# Tuning an antibody against a NifU C-terminal domain

The starting design is an antibody Fv that lays its long heavy CDR-H3 across a helical face of the target, a NifU C-terminal domain-containing protein from Candidatus Babeliales. All structures and binding effects here come from computation, not measurement.

Target: MGLVDNNQLLVQVRQELEQMQPYVQSHGGEIELVCVKDYNVVIRLKGACDTCPLSFYTVTFGLEQRLQKTINPAIRIIVED

Starting design: VH: QVQLQESGPGLVKPSETLSVTCTVSGGSISSRDYFWGWIRQPPGKGLEWIGSILAGEKPKYNPSLKSRVTISVDTSKNQFSLKLSSVTAADTAVYYCARMGVKDEDDGIPILIPVFDHWGQGTLVTVSS VL: DIQMTQSPSTLSASVGDSVTITCRASQSISNNLAWYQQKPGKAPKLLIYKASTLHSGVPSRFSGSGSGTEFTLTISSLQPDDFATYYCQQYYSWPATFGQGTKLEIK

Predicted starting complex, target first:
């Protein structure tokens, strides 16, 4: 339950993700946006992101914090296998 | 001013489970701002990372210990705990809890540097018959 | 796992000296390297991260350098408080691993 405009949220999340990609890619990883459901932003990590602590922490800390500040504080990052 | 303090039995018999609890004050472990970790140091030897946990996520464990280690969180007490099963004399060590993370930015992007900036005082756990 | 090897294992020096401790990684870790100081009976204290960034409150006589596989910690104008054991730590790949330590002793 909850009123979520998934199309608008998806556009905003995609824009913020594109700003993060160069940083993650410089560490050998890649973030793939899978979907946005309610305020859960589902992503897939590729390359070195599974084994690189910095890339993992950037996704868990940096992206989530950025999305919460710029879009909506209810956003949570969910990492899909 | 975050502070961490380890507590638990200082003596454990071989084959039993070692248990240490870290109490955090001056900060919340339910926050997703920092990770919380366990590091151990056998007497006179170096440091070994055991594992780390972020509230709401699965712990990350050192593969060398993964089959025997469990890290858990009790948010109501602001504590996180370590259990290490089937111990031997090789598990005798000072056990430290620590906060993992230094906040930083890279080109405007918030990042968390995964280093241990606040440590508990450590507690010696001896495995002895 | 990434192995971190420190040299020397023990170093003797006098107050006022400059010393350098080396840490080598078994593979490139870029600048994902931290240094810690530990005194007997105490927990380690973070000195440097990102190979060369001083942590808050660390005196400027400590400096770090290096990238890739070779890293150094330099302590200029040694003070009595600096005699301790120093550890490097990589955070490039899980599991996080530490060097075996370098003990800095008073000559």
């Amino acid at each position: 339950m909850g009123l979520v405009d998934n199309n608008q949220l998806l556009v905003q999340v995609r824009q913020e993700l594109e700003q993060m990609q160069p940083y993650v890619q410089s560490h050998g990883g890649e973030i793939e946006l899978v979907c946005v459901k309610d305020y859960n932003v589902v992503i897939r990590l590729k390359g070195a992101c599974d084994t690189c602590p910095l890339s993992f922490y950037t996704v868990t800390f940096g992206l989530e914090q950025r999305l919460q500040k710029t879009i909506n504080p209810a956003i949570r990052i969910i990492v899909e296998d | 001013q975050v502070q961490l303090q380890e507590s638990g039995p200082g003596l454990v018999k071989p084959s039993e489970t070692l248990s240490v609890t870290c109490t955090v004050s001056g900060g919340s472990i339910s926050s997703r701002d920092y990770f919380w970790g366990w590091i151990r140091q056998p007497p006179g030897k170096g440091l070994e990372w055991i594992g780390s946990i972020l509230a709401g996520e699965k712990p990350k464990y050192n593969p060398s210990l993964k089959s025997r280690v469990t890290i858990s969180v009790d948010t109501s007490k602001n504590q996180f705990s370590l259990k290490l099963s089937s111990v031997t004399a090789a598990d005798t060590a000072v056990y430290y809890c620590a906060r993992m993370g230094v906040k930083d930015e890279d080109d405007g992007i918030p990042i968390l540097i995964p280093v241990f900036d606040h440590w508990g005082q450590g507690t010696l756990v001896t495995v002895s018959s | 796992d990434i192995q971190m090897t420190q040299s020397p294992s023990t170093l003797s020096a006098s107050v006022g000296d400059s010393v350098t401790i080396t840490c080598r990684a078994s593979q490139s870790i870029s600048n994902n390297l931290a240094w810690y100081q530990q005194k007997p009976g105490k927990a380690p204290k973070l000195l440097i991260y990102k190979a060369s960034t001083l942590h808050s409150g660390v005196p400027s006589r400590f400096s770090g350098s290096g990238s890739g596989t070779e890293f150094t910690l330099t302590i200029s104008s040694l003070q009595p408080d600096d005699f301790a054991t120093y550890y490097c730590q990589q955070y490039y790949s899980w599991p996080a691993t530490f060097g075996q330590g370098t003990k800095l002793e008073i000559k």

Numbering is sequential along each chain. Binder residues are marked heavy or light, and unmarked residues belong to the target.

CDR-H3 rests on Y23, P53, L54, Y57 and F61. Heavy R32 forms a salt bridge with E64, heavy F35 and K60 meet Y57 and F56 respectively, and light W94 sits by T51. Each round mutates the baseline, the best design so far.

## The CDR-H3 tip and its neighbors

Round 1 tries heavy P110H, at a proline that grazes F61 and G62. For this variant, predicted binding strength persists. The histidine lies against Q65, apparently without a net gain, so the baseline stands.

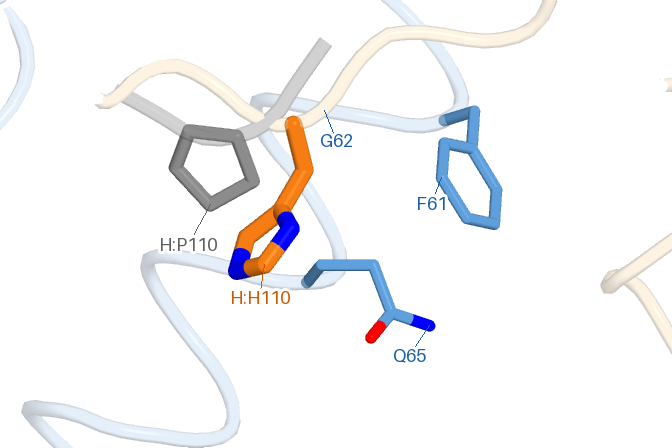
Heavy P110H near F61, G62 and Q65, with the old side chain gray, the new one orange and target residues blue. Only one of the repeated predictions is pictured each time, with dashes for its possible hydrogen bonds; the text goes by what most predictions agree on, which may be fewer bonds.

Round 2 pairs heavy I109N with light W94I. The isoleucine packs on Y23, while the tryptophan contacts T51, P53 and Y57 and shares a backbone hydrogen bond with T51. The predicted consequence is that binding holds, and neither is kept. The asparagine still meets Y23 and light I94 retains only P53, suggesting some tolerance at both sites.

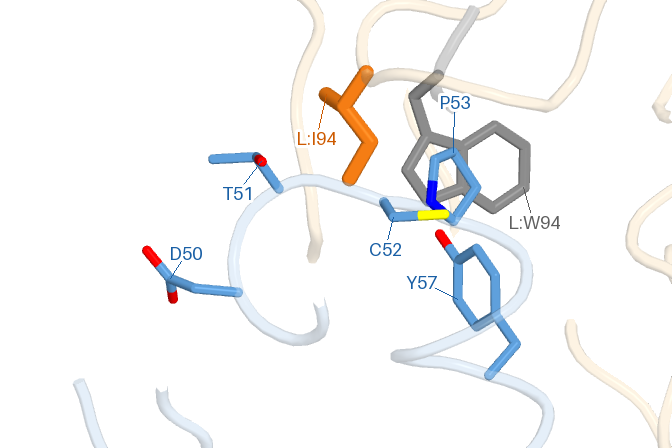
Light W94I beside T51, P53 and Y57.

Round 3 combines heavy D33S and D106Y, replacing aspartates that hydrogen-bond to Q65 and rest on Y23, respectively. If these are made, binding is likely to be poorer. No reliable pose emerges. Serine may be too short to reach Q65, but either mutation could be responsible.

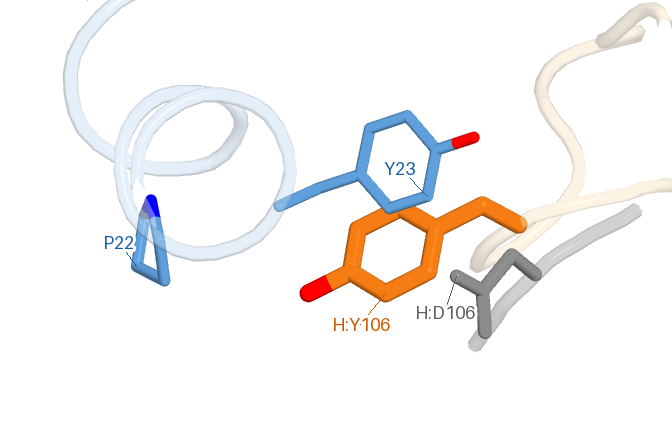
Heavy D106Y beside P22 and Y23.

Round 4 makes heavy P110Y, I111P, L112F and I113A. In order, the originals brush F61 and G62, lean on Y23, pack on F61 and skim L54. When these are modeled, the complex is strongly destabilized. Its pose is uncertain, perhaps because moving a proline and changing its neighbors reshapes the loop.

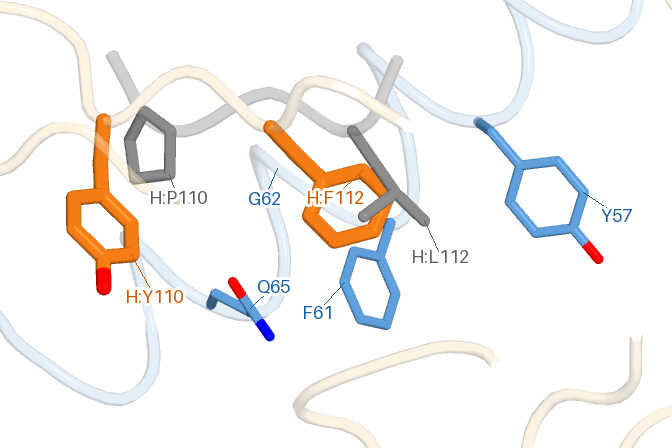
Heavy P110Y and L112F near Y57, F61, G62 and Q65.

Round 5 brings heavy D33Q, L54G, I111W and P114I. Heavy D33 bonds to Q65, heavy L54 has no steady contact, heavy I111 meets Y23, and heavy P114 covers P53, L54 and Y57. With this set, predicted binding gets much worse. There is no dependable pose to explain it, though losing the well-packed proline is one plausible cost.

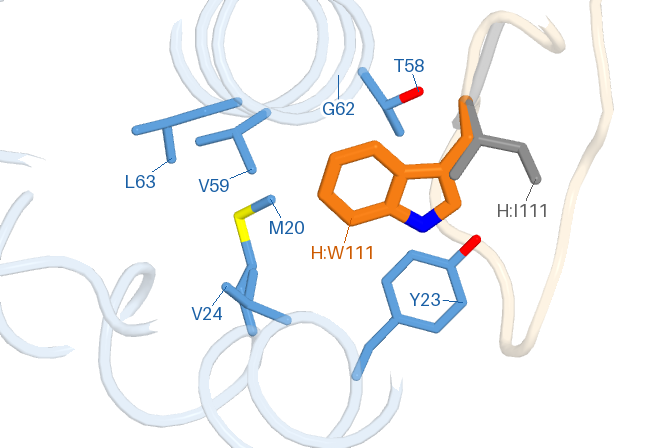
Heavy I111W among M20, Y23, T58 and G62.

## Around F56, Y57 and T58

Round 6 tests heavy K60D, where the lysine lies on F56. For this variant, predicted binding strength shrinks. The pose is unresolved, but aspartate lacks lysine's long hydrocarbon stem and may be repelled by nearby D50.

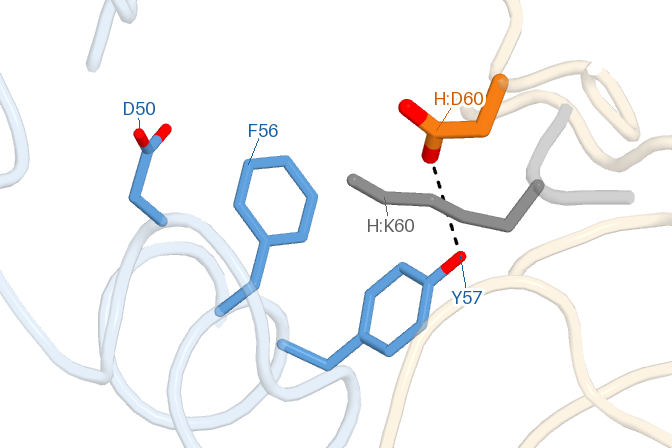
Heavy K60D near D50, F56 and Y57.

Round 7 joins heavy D33S with I111L, at residues touching Q65 and Y23 respectively. The computed consequence is that binding worsens, with no trustworthy pose. Heavy D33S has now appeared in two setbacks, though never alone.

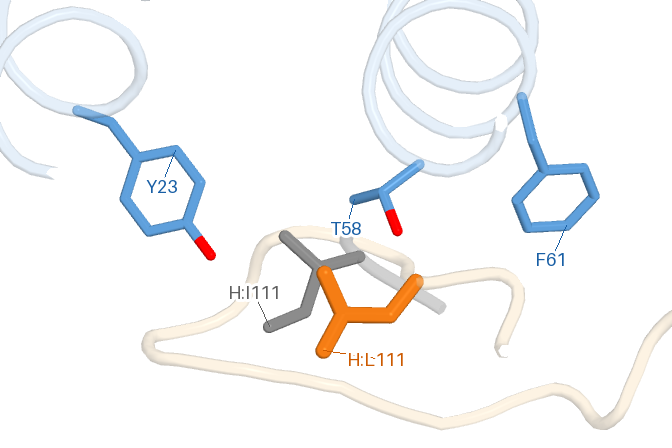
Heavy I111L near Y23, T58 and F61.

Round 8 makes heavy F35Y, P110L and L112W, plus light Y91K. Heavy F35 packs on Y57 and heavy L112 on F61; heavy P110 grazes F61 and G62, and light Y91 grazes P53 and L54. With all four, binding is likely to be far poorer. Tryptophan might crowd F61, but without a reliable pose that remains a guess.

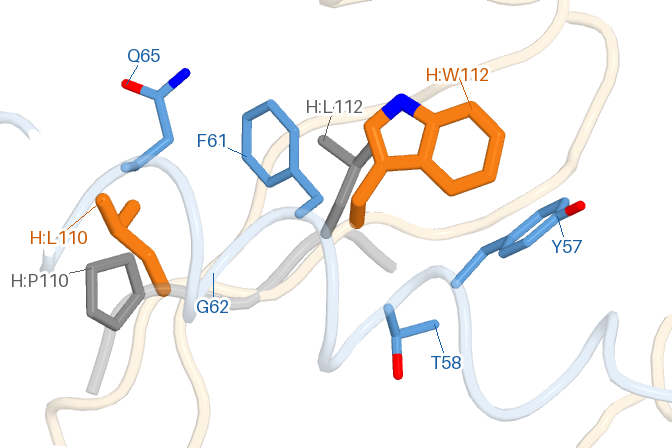
Heavy L112W and P110L near Y57, T58, F61 and Q65.

Round 9 isolates heavy I111Y, replacing the isoleucine against Y23. When it is modeled, the complex is destabilized and no clear pose remains. A rigid aromatic ring may fit badly between Y23 and T58.

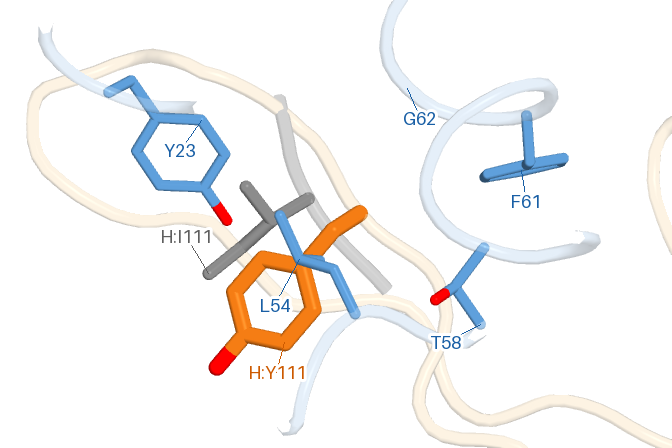
Heavy I111Y among Y23, L54, T58 and F61.

Round 10 tries heavy F35Y alone, at the ring resting on Y57. Here predicted binding gets better, and this becomes the baseline. The tyrosine keeps Y57 and hydrogen-bonds to T60, while heavy E57 gains contact with I78 and light Y91 with L54. The hydroxyl may help seat the antibody, and round 8's loss probably involved the other mutations.

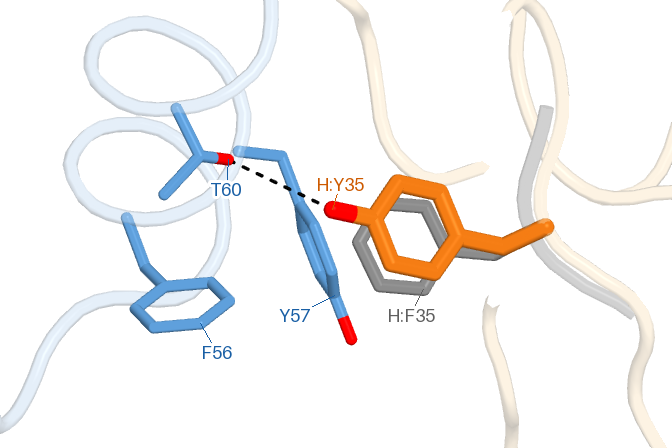
Heavy F35Y with F56, Y57 and T60, the old binder overlaid on the new pose.

## CDR-H2 and the target's strand

Round 11 pairs heavy G56E and I109T; the glycine skims I78 and the isoleucine lies on Y23. For this variant, predicted binding strength persists, so the baseline stays. The glutamate finds no steady partner and the threonine keeps Y23. Heavy L112 gains a backbone hydrogen bond to T58, perhaps offsetting the lost contacts of heavy Y35 with T60, heavy E57 with I78 and heavy P110 with F61.

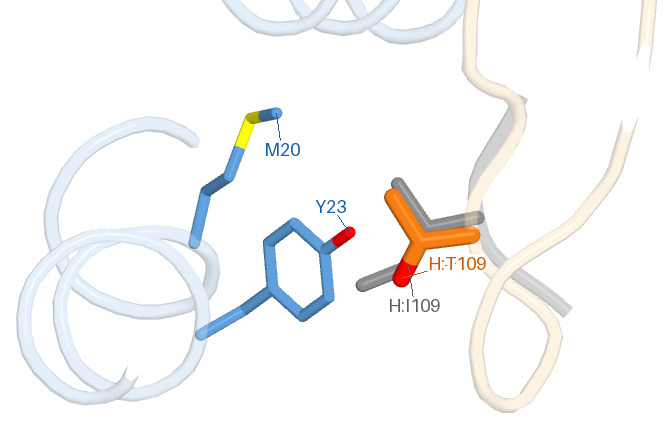
Heavy I109T beside M20 and Y23.

Round 12 combines heavy E57L and M100D, whose original side chains pack on I78 and Y57 respectively. The predicted consequence is that binding improves, and both enter the baseline. The leucine settles on T60 and V79, the aspartate hydrogen-bonds to Y57 while still packing there, and heavy Y35 picks up F56. Leucine plausibly suits a greasy patch and aspartate a tyrosine hydroxyl, but their contributions cannot be separated.

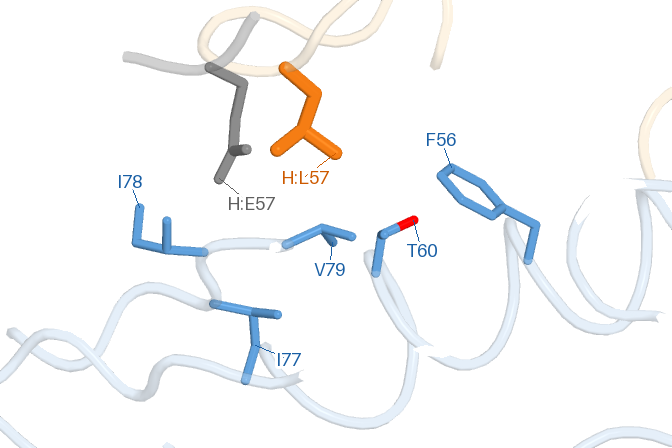
Heavy E57L near F56, T60, I78 and V79.

Round 13 makes heavy L54K, K60R, I109A and P110Q. In order, the originals brush T60, rest on F56, pack on Y23 and skim T58, F61, G62 and Q65. If these are made, binding is likely to be poorer. The lysine and arginine hydrogen-bond to the backbones of T60 and D50, the glutamine makes only glancing contacts, and other contacts form elsewhere. Yet heavy R60 leaves F56 and heavy A109 leaves Y23, and that lost aromatic packing may outweigh the gains.

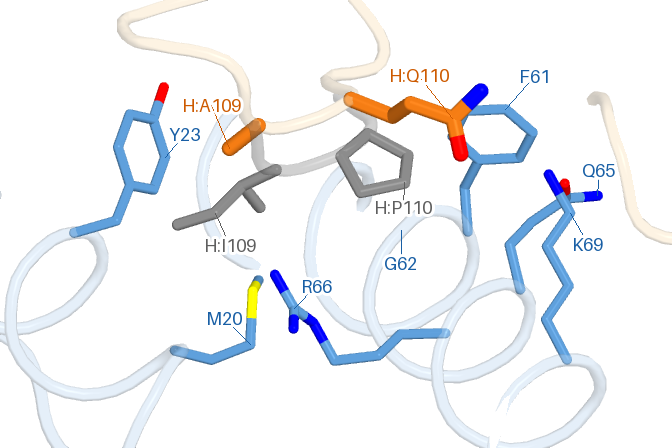
Heavy P110Q and I109A near Y23, F61, G62 and Q65.

Round 14 tests heavy L57T and K103P, where the leucine covers T60 and V79 and the lysine lies on F61. When the pair is modeled, the complex is destabilized. The threonine has no steady contact and the proline hardly reaches F61, so both may simply be too short.

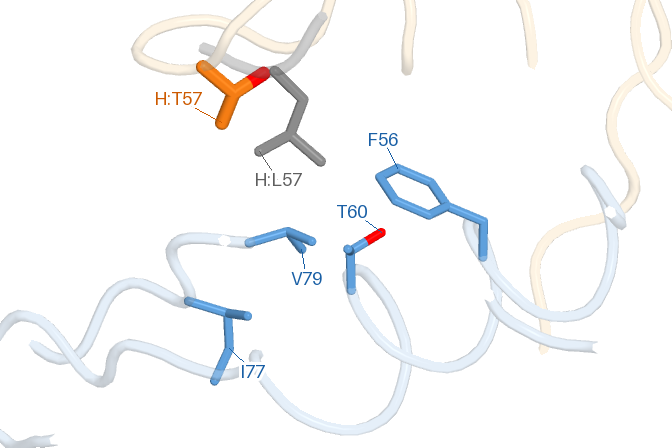
Heavy L57T near F56, T60, I77 and V79.

## The central helix and CDR-L3

Round 15 pairs heavy I111V with light S93T. The isoleucine now contacts Y23 and T58, and the serine grazes T51 and P53. Here predicted binding stays where it was, as does the baseline. The valine keeps only T58 while the threonine hydrogen-bonds to the T51 backbone, possibly an even trade.

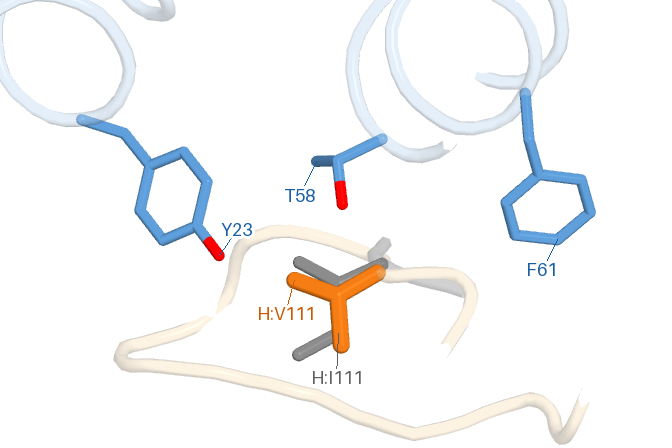
Heavy I111V near Y23, T58 and F61.

Round 16 makes heavy Y35F and K103R. The tyrosine packs on F56 and Y57 and bonds to T60; the lysine rests on F61. For this variant, predicted binding strength persists, and neither is adopted. The phenylalanine keeps both aromatic contacts, the arginine keeps F61, and heavy L57 adds F56. The T60 hydrogen bond thus seems dispensable in this setting.

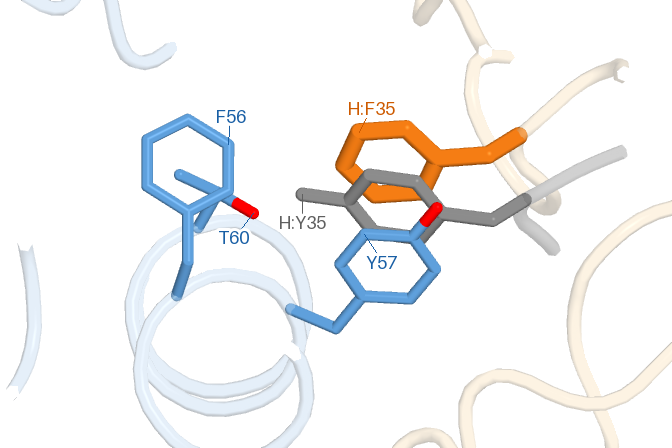
Heavy Y35F beside F56, Y57 and T60.

Round 17 combines heavy E105I and I111R with light Y92N and S93T. Heavy E105 has no steady contact and heavy I111 meets Y23 and T58; both light residues skim T51 and P53, with light Y92 also brushing C52. The computed consequence is that binding improves, and all four join the baseline. The arginine packs on T58, heavy I105 still has no steady partner, and the light contacts stay faint. Heavy D107 gains Y23, while light W94 loses C52 and F56. These contacts do not clearly explain the gain.

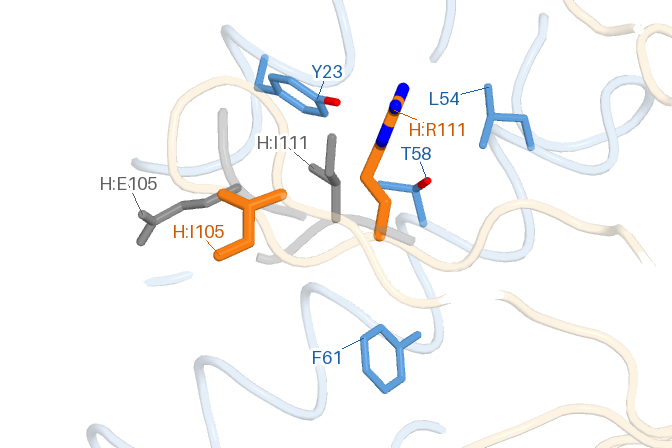
Heavy I111R and E105I, with Y23, L54, T58 and F61.

## What this surface asks for

The best design is round 17's, predicted to bind far better than the start. It carries heavy F35Y, E57L, M100D, E105I and I111R, with light Y92N and S93T.

Final design: VH: QVQLQESGPGLVKPSETLSVTCTVSGGSISSRDYYWGWIRQPPGKGLEWIGSILAGLKPKYNPSLKSRVTISVDTSKNQFSLKLSSVTAADTAVYYCARDGVKDIDDGIPRLIPVFDHWGQGTLVTVSS VL: DIQMTQSPSTLSASVGDSVTITCRASQSISNNLAWYQQKPGKAPKLLIYKASTLHSGVPSRFSGSGSGTEFTLTISSLQPDDFATYYCQQYNTWPATFGQGTKLEIK

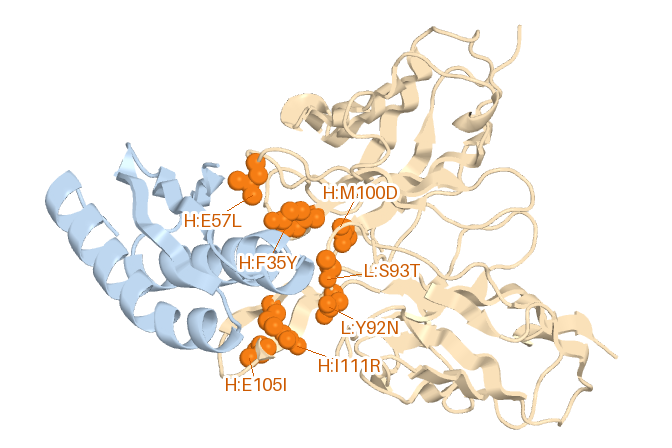
The whole final complex, target pale blue and binder pale orange, with side chains that differ from the start as orange spheres.

The predictions favor covering the target's exposed aromatics. Around F56 and Y57, that means a ring at heavy 35, preferably tyrosine, with lysine at heavy 60 and proline at heavy 114. F61 takes leucine at heavy 112 and a long lysine or arginine at heavy 103. Y23 accepts polar or nonpolar partners at heavy 109, alongside heavy D106 and D107.

They also favor the pairing of hydrophobic heavy L57, against T60, I78 and V79, with heavy D100 bonding to Y57. At the edges, the best model has salt bridges from heavy R32 to E64 and heavy K58 to D81, with light W94 against T51.

The predictions argue against aspartate at heavy 60 and aromatic rings at heavy 111, where valine and arginine are accommodated alongside other mutations. Less certainly, they discourage replacing heavy D33, rewriting heavy 110 to 113 together, or shortening heavy 57, 103 and 109 until they lose their packing.